Researcher: The target is a DUF371 domain-containing protein from a Candidatus Woesearchaeota archaeon, possibly just one domain of it, and the binder is a 71-residue minibinder.

Target sequence: MDKTKHKIQFIAHGHENLLATHPRTFEFTKDKHLTKQGDCIIGVSATFDIDEIKKLGLKDNQKILIEISCNEKSDEITAYYNVGFTNNHEMVIRITDYKDQRTFAVKADKSSLEINRELVEMMKDDKNKIDVLIEKSYL

Starting design: NQNKILEKMADDALDQVYDARHSHYQFVEKQKQNGENYEKHKGDYERIAELFEELIQRLTILLQMIRELNQ

Here is the predicted structure of the unmutated complex.
Amino acid sequence: MDKTKHKIQFIAHGHENLLATHPRTFEFTKDKHLTKQGDCIIGVSATFDIDEIKKLGLKDNQKILIEISCNEKSDEITAYYNVGFTNNHEMVIRITDYKDQRTFAVKADKSSLEINRELVEMMKDDKNKIDVLIEKSYL
Amino acid sequence: NQNKILEKMADDALDQVYDARHSHYQFVEKQKQNGENYEKHKGDYERIAELFEELIQRLTILLQMIRELNQ
Repeated sequence: MDKTKHKIQFIAHGHENLLATHPRTFEFTKDKHLTKQGDCIIGVSATFDIDEIKKLGLKDNQKILIEISCNEKSDEITAYYNVGFTNNHEMVIRITDYKDQRTFAVKADKSSLEINRELVEMMKDDKNKIDVLIEKSYL
Repeated sequence: NQNKILEKMADDALDQVYDARHSHYQFVEKQKQNGENYEKHKGDYERIAELFEELIQRLTILLQMIRELNQ
């Protein structure tokens, strides 16, 4: 039994223009650039990998826990995995049930706007590393 | 019932408009790398952004009204 095959772990980086004010989604992107118009972005230069994610074999609608931490501040989001996620550049999490190829998970209990503001303040510094851990939620 | 169908349609449309706004801003950022073309079309990019904001506002109000009917 492989104890590590049901976890997704990657990093992203902060950015001075990170607002995290989108009322319906949040997103990790591999882009380095961010303007304040990118109000769903909560991490840039993200290192997730679609091939590694698909190897985990998560079932559609698997309940997941997304744990985000930066400089000793953290938050947790529950959501449901979208097996149709195939985008290796943007990873979107939505509070609604709308799905496209950028949508990693749906029915999330928090959008960008609802993520802990102390955590978001740490995410505004481009020197700060953002740790992301995603695992099955059994609750 | 028809009110729940309308709610779903409005909710999906709102996600689609926000996604289009996001894609539009990504496109504009790429155009800034082409300096001359960006300055030539800057007004068009700004007008398109204004249309997205107007649609978001209208859909947000519509969704609120539908939800009140479903209470």

How does the binder sit?

Modeller: Every structure and binding outcome here is a computational prediction, not a measurement. The binder lays its first helix across a site made mostly of loops. Binder Asp11 and Asp15 form salt bridges with target Arg24, and binder Leu14 and Tyr18 pack against that same arginine. Binder Lys8 pairs with target Asp97, Asp19 with target Arg94 and Arg102, and Arg21 with target Asp39. Farther along, binder His22 hydrogen-bonds to target Glu90, while binder Tyr25 and Glu29 rest on target Gln37 and Thr35, respectively.

Researcher: What does Y25L do, in the first helix?

Modeller: Predicted affinity decreases. Leucine still packs against target Gln37, as the tyrosine does, so the contacts alone don't explain the drop. A broad aromatic ring may cover this loop better than a smaller, branched side chain.

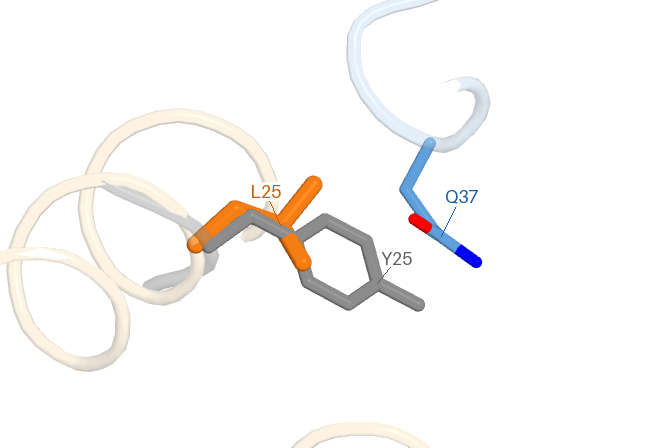
Y25L beside target Gln37, with the old side chain in gray, the new one in orange and target residues in blue. The close-ups each come from a single predicted structure, whose polar contacts are dashed; the discussion ignores those that don't recur across predictions.

Researcher: And N3L, near the binder's N-terminus?

Modeller: The ranking is essentially unchanged. Neither asparagine nor leucine makes lasting contact with the target from here, and the starting design remains the running best.

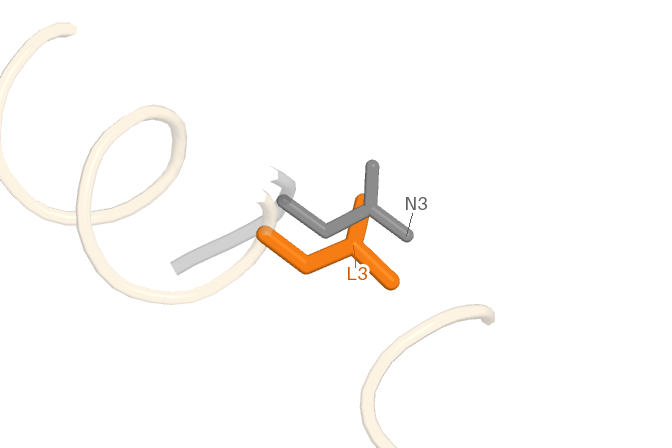
N3L, with no target residue near enough to draw.

Researcher: How does Y18Q fare?

Modeller: It ranks far lower. Binder Tyr18 lies against target His22, Pro23 and Arg24, whereas with glutamine the binder has no reliably predicted placement. The likely reason is that a flexible amide cannot replace the flat surface the ring offers to all three residues.

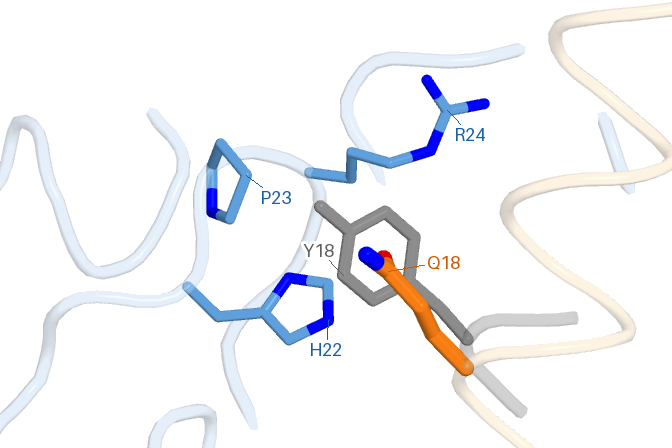
Y18Q with target His22, Pro23 and Arg24.

Researcher: What about D11S?

Modeller: Predicted affinity increases, and this variant becomes the running best. Serine keeps the backbone hydrogen bond with target Arg24 and replaces the aspartate's salt bridge with another hydrogen bond. The contacts don't settle why that helps. Possibly a small neutral side chain costs less to remove from water, while binder Asp15 still balances the arginine's charge.

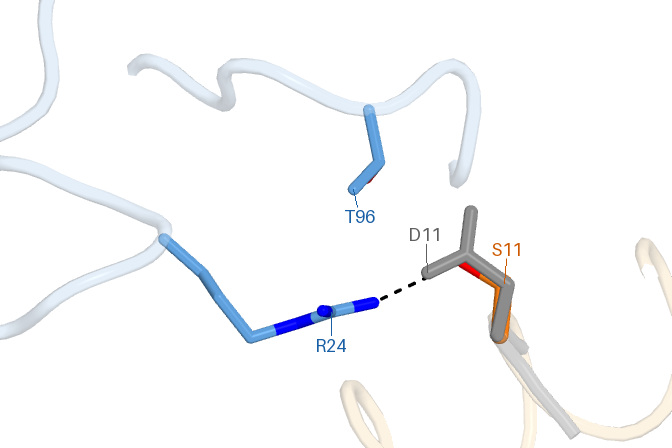
D11S with target Arg24 and Thr96.

Researcher: What if that position changes again, with S11G?

Modeller: The modelled interaction gets weaker, so serine stays. Glycine preserves the backbone hydrogen bond with target Arg24 but has no hydroxyl to make the second one. That loss may be responsible, as may glycine's tendency to loosen helices.

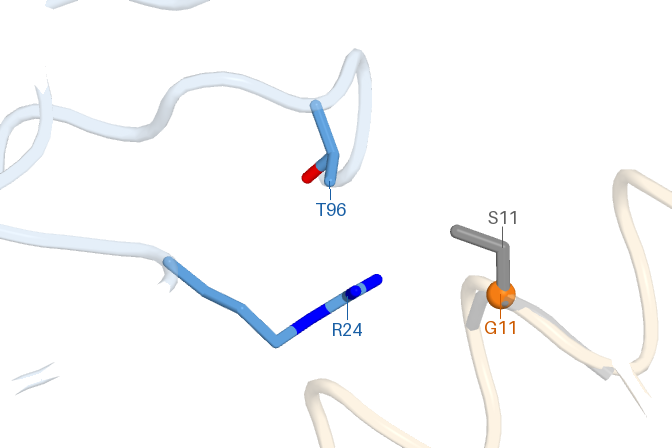
S11G with target Arg24 and Thr96.

Researcher: How does E29L/A49F/L59I compare, with swaps in both helices?

Modeller: The trio is predicted to boost binding, and all three swaps join Ser11 in the running best. Binder position 29 moves from packing on target Thr35 as glutamate to packing on target His33 as leucine. Phe49 reaches target Gln37 from the binder's second helix, where alanine has no regular contact. Position 59 stays off the interface with either residue.

Binder Tyr25 also gains a hydrogen bond to the backbone of target Thr35 and packs against target Thr35 and Gly38. This suggests a closer fit around that loop, though no single swap can take the credit.

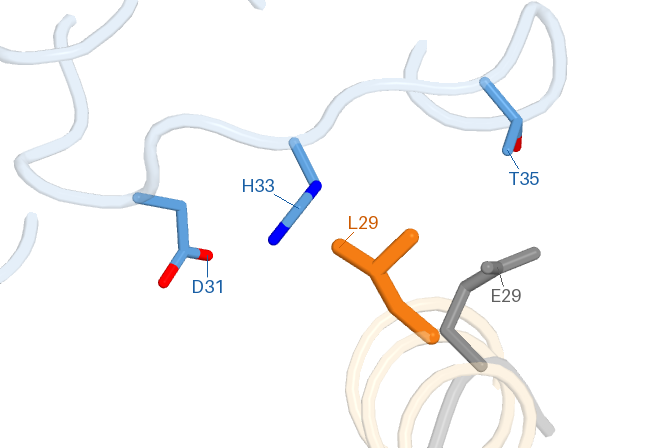
E29L with target Asp31, His33 and Thr35.

Researcher: What comes of K30Y/E46D/R67K?

Modeller: Predicted affinity holds about level, so the swaps are not kept. Binder positions 30 and 67 have no persistent target contact before or after. The shorter acid at 46 only grazes target Gln37, apparently too lightly to matter.

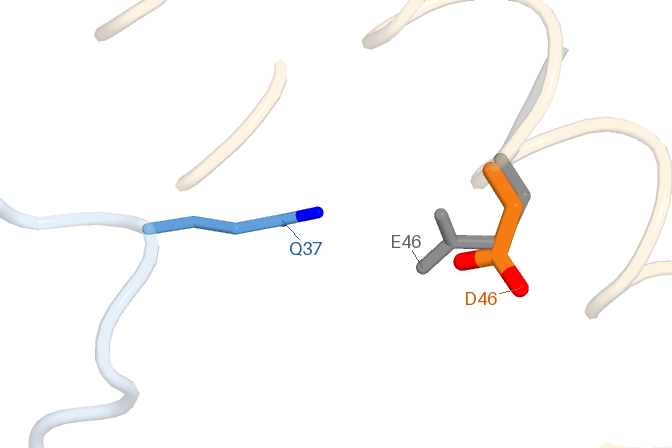
E46D with target Gln37.

Researcher: And E54Q, in the second helix?

Modeller: The calculation has no real preference, and Glu54 stays. The swap removes a negative charge from the binder, but neither side chain engages the target.

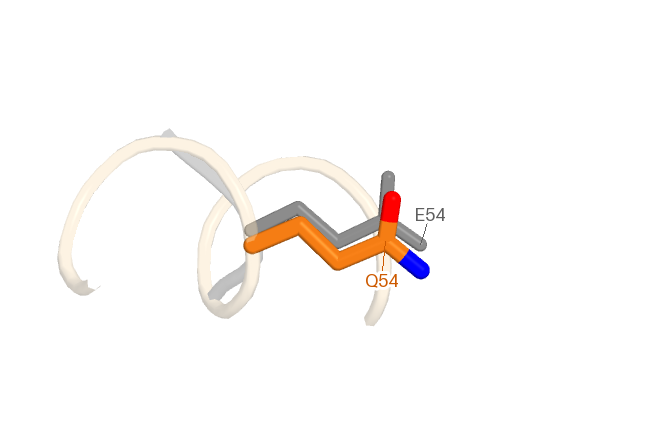
E54Q, with no target residue within drawing range.

Researcher: What happens with M9Q/Q26K/N34A?

Modeller: That combination is disfavored by the calculation. In the running best, binder Gln26 hydrogen-bonds to target Glu90. Lysine instead forms salt bridges with target Asp31 and Glu90, while binder His22 loses its packing against target Ile41. Binder positions 9 and 34 have no stable target contact in either form. This variant alone can't assign blame, but it shows that new salt bridges don't guarantee a better prediction.

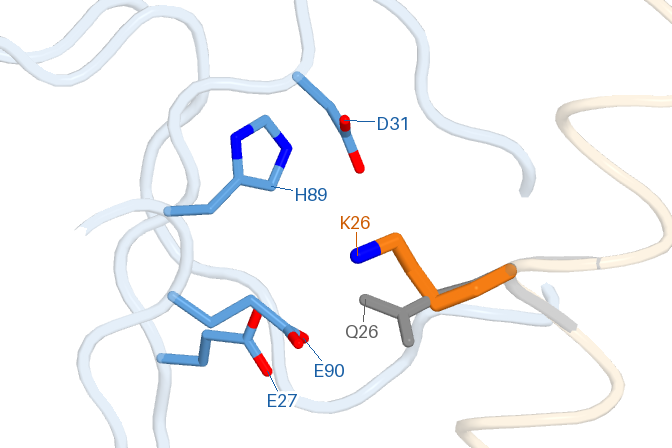
Q26K with target Glu27, Asp31, His89 and Glu90.

Researcher: Where does S23A/K30Y/E46D land?

Modeller: About even with the running best, which stands. None of the three binder positions holds a contact with the target, before or after. Even the light touch of Asp46 on target Gln37 is absent here, suggesting it is marginal.

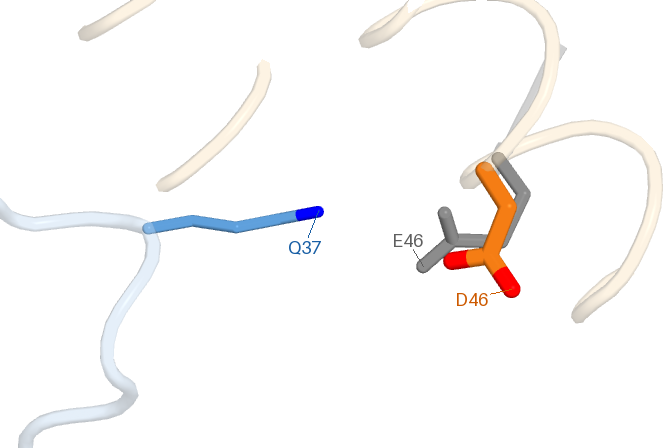
E46D with target Gln37.

Researcher: What is the effect of L14R?

Modeller: It is predicted to diminish binding. Binder Leu14 packs against target Arg24, and the swap puts a second positive charge beside that residue. Binder Ser11 loses both hydrogen bonds with target Arg24, and binder Lys8 loses its salt bridge with target Asp97. Repulsion between the arginines plausibly unsettles this end of the helix.

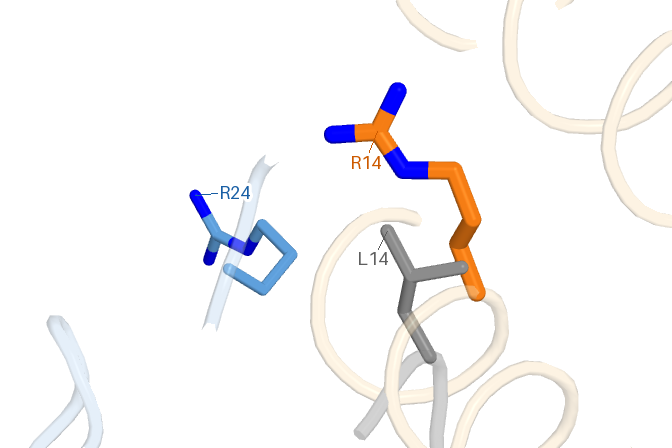
L14R with target Arg24.

Researcher: How about E46S?

Modeller: It ranks much the same and is not adopted. Neither glutamate nor the smaller serine keeps in touch with the target, so this binder position seems to need neither length nor charge.

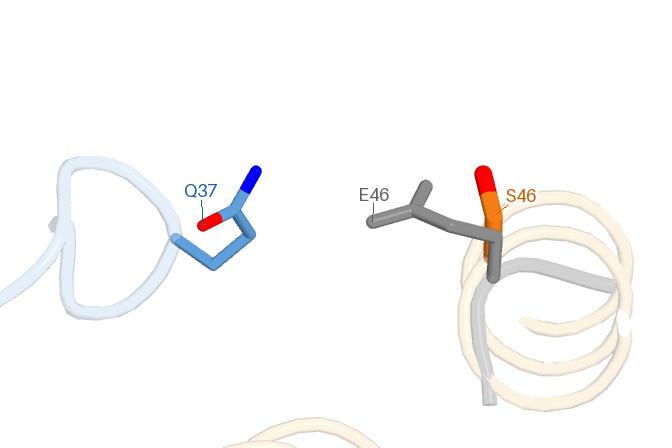
E46S with target Gln37.

Researcher: And K30Y/N37L/R47A together?

Modeller: The modelled interaction is about as strong as before. The swaps remove two positive charges and add hydrophobic surface, but all three binder positions stay clear of the interface. None is carried forward.

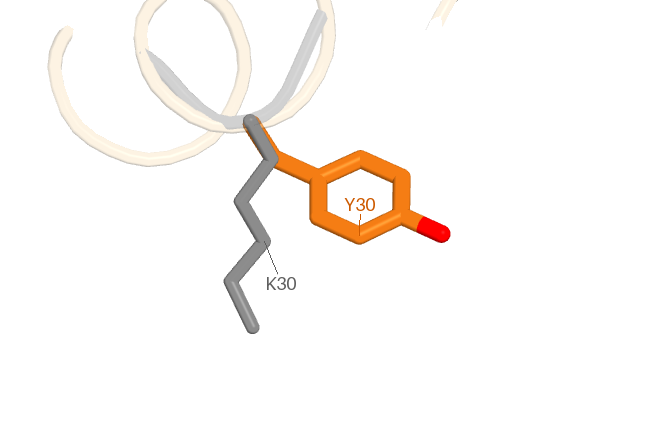
K30Y, with no target residue close enough to show.

Researcher: What does L14A give?

Modeller: No appreciable shift in predicted affinity, so leucine stays. Alanine only brushes target Arg24, which suggests that the leucine's packing contributes little. The trouble with arginine at binder position 14 therefore probably comes from its charge or size, more than from losing the leucine.

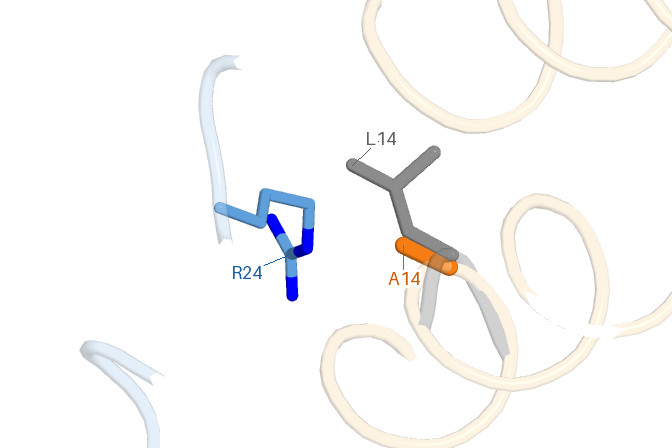
L14A with target Arg24.

Researcher: What about Q26K by itself?

Modeller: It ranks alongside the running best and is not kept. The glutamine's hydrogen bond with target Glu90 gives way to a salt bridge and packing with the same residue, and binder His22 again loses contact with target Ile41. Since that loss is tolerated here, the earlier drop with M9Q/Q26K/N34A probably involves the other swaps or their combination with lysine.

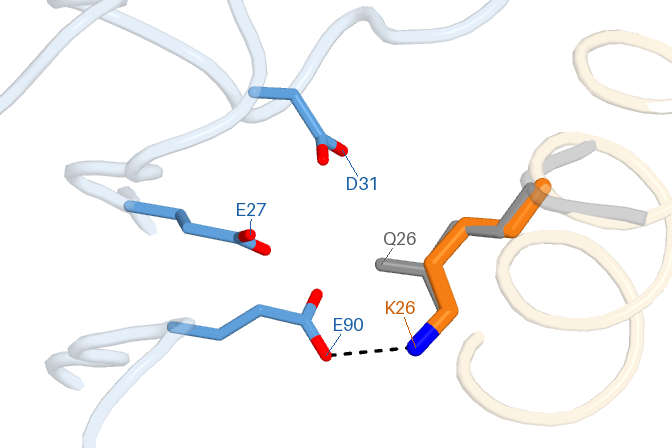
Q26K with target Glu27, Asp31 and Glu90.

Researcher: Does E46Q change anything?

Modeller: Predicted binding stays about the same. Glutamine makes a hydrogen bond to target Gln37 that glutamate lacks, but such a bond may simply replace one with water. The binder keeps Glu46.

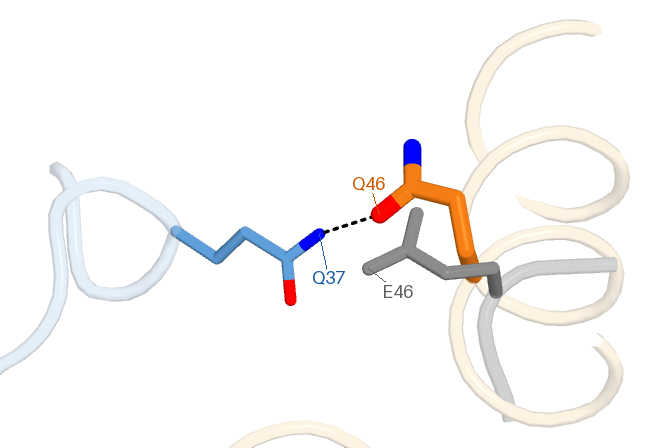
E46Q with target Gln37.

Researcher: How does D15H do?

Modeller: Predicted affinity decreases sharply. Binder Asp15 forms a salt bridge with target Arg24, hydrogen-bonds to target Thr96, and packs against target Thr96 and Tyr98. Histidine retains only the Tyr98 contact. Binder Asp12 and Gln16 also come away from that tyrosine, and Asp12 no longer sits near the like charge of target Asp97. A compact carboxylate seems to link two target loops in a way that a bulkier, mostly neutral ring cannot.

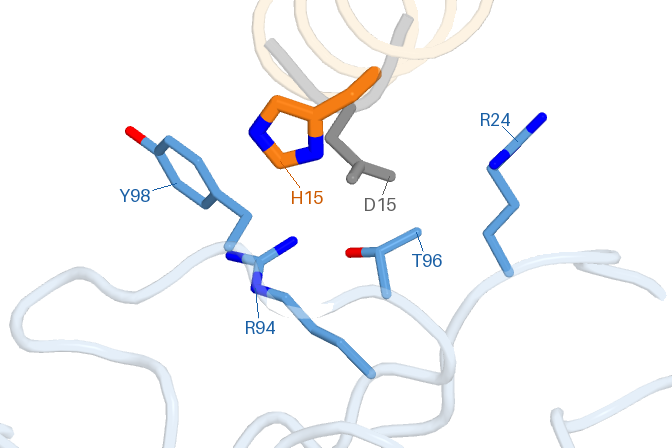
D15H with target Arg24, Arg94, Thr96 and Tyr98.

Researcher: And K8H?

Modeller: The calculation treats it as roughly equivalent, and lysine remains. Histidine replaces the salt bridge to target Asp97 with a hydrogen bond and packing, so a full positive charge appears optional. A hydrogen bond between binder Gln33 and target His33 also disappears, at no evident cost.

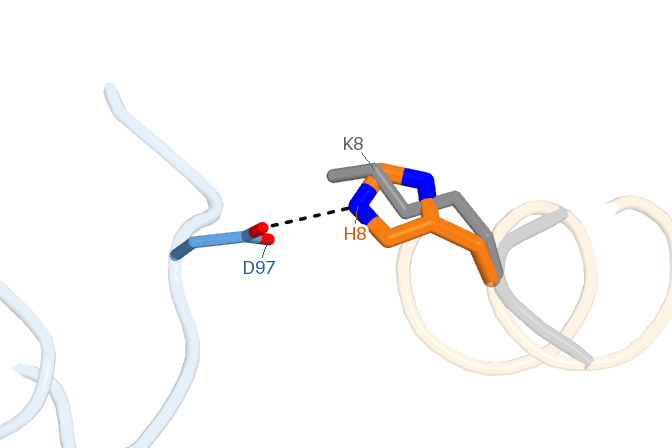
K8H with target Asp97.

Researcher: What does F49H do?

Modeller: It leaves the ranking about where it is, so phenylalanine stays. Histidine packs against target Gln37 too, suggesting that either flat ring serves. Binder His22 loses its packing on target Ile41, and binder Gln33 its hydrogen bond to target His33, again without a clear penalty.

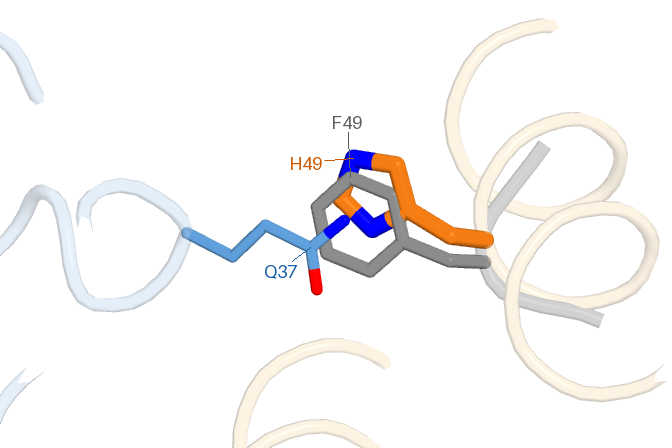
F49H with target Gln37.

Researcher: Which design is best overall?

Modeller: The one carrying D11S/E29L/A49F/L59I. It ranks far higher than the starting design, and its interface is predicted with confidence.

Final design: NQNKILEKMASDALDQVYDARHSHYQFVLKQKQNGENYEKHKGDYERIFELFEELIQRITILLQMIRELNQ

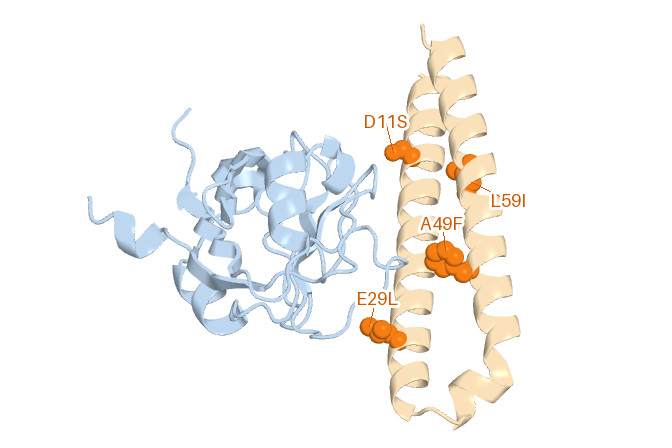
The whole final complex, with the target in pale blue, the binder in pale orange and the side chains that differ from the start as orange spheres.

Researcher: What does this target want from a binder?

Modeller: The predictions favor a helix built around target Arg24. Binder positions 15 and 18 matter most among those varied: an aspartate at 15 linking target Arg24 and Thr96, and a tyrosine at 18 covering target His22, Pro23 and Arg24. At binder position 11, a small hydrogen-bonding serine is preferred to aspartate or glycine, while 14 accepts either leucine or alanine.

At the target loop from His33 to Gly38, the calculation favors tyrosine at binder position 25, and Leu29 and Phe49 as part of a set with Ile59, although histidine also serves at 49. Binder positions 8 and 26 accept either charged or neutral polar partners for the target's acids. Binder Asp19, Arg21 and His22 keep their polar contacts, but no variant tests their importance.

The predictions argue against arginine at binder position 14, histidine at 15, and giving up the rings at 18 and 25. They also offer little reason to chase an extra hydrogen bond at the edge of the site, or to rework only positions that don't reach the target.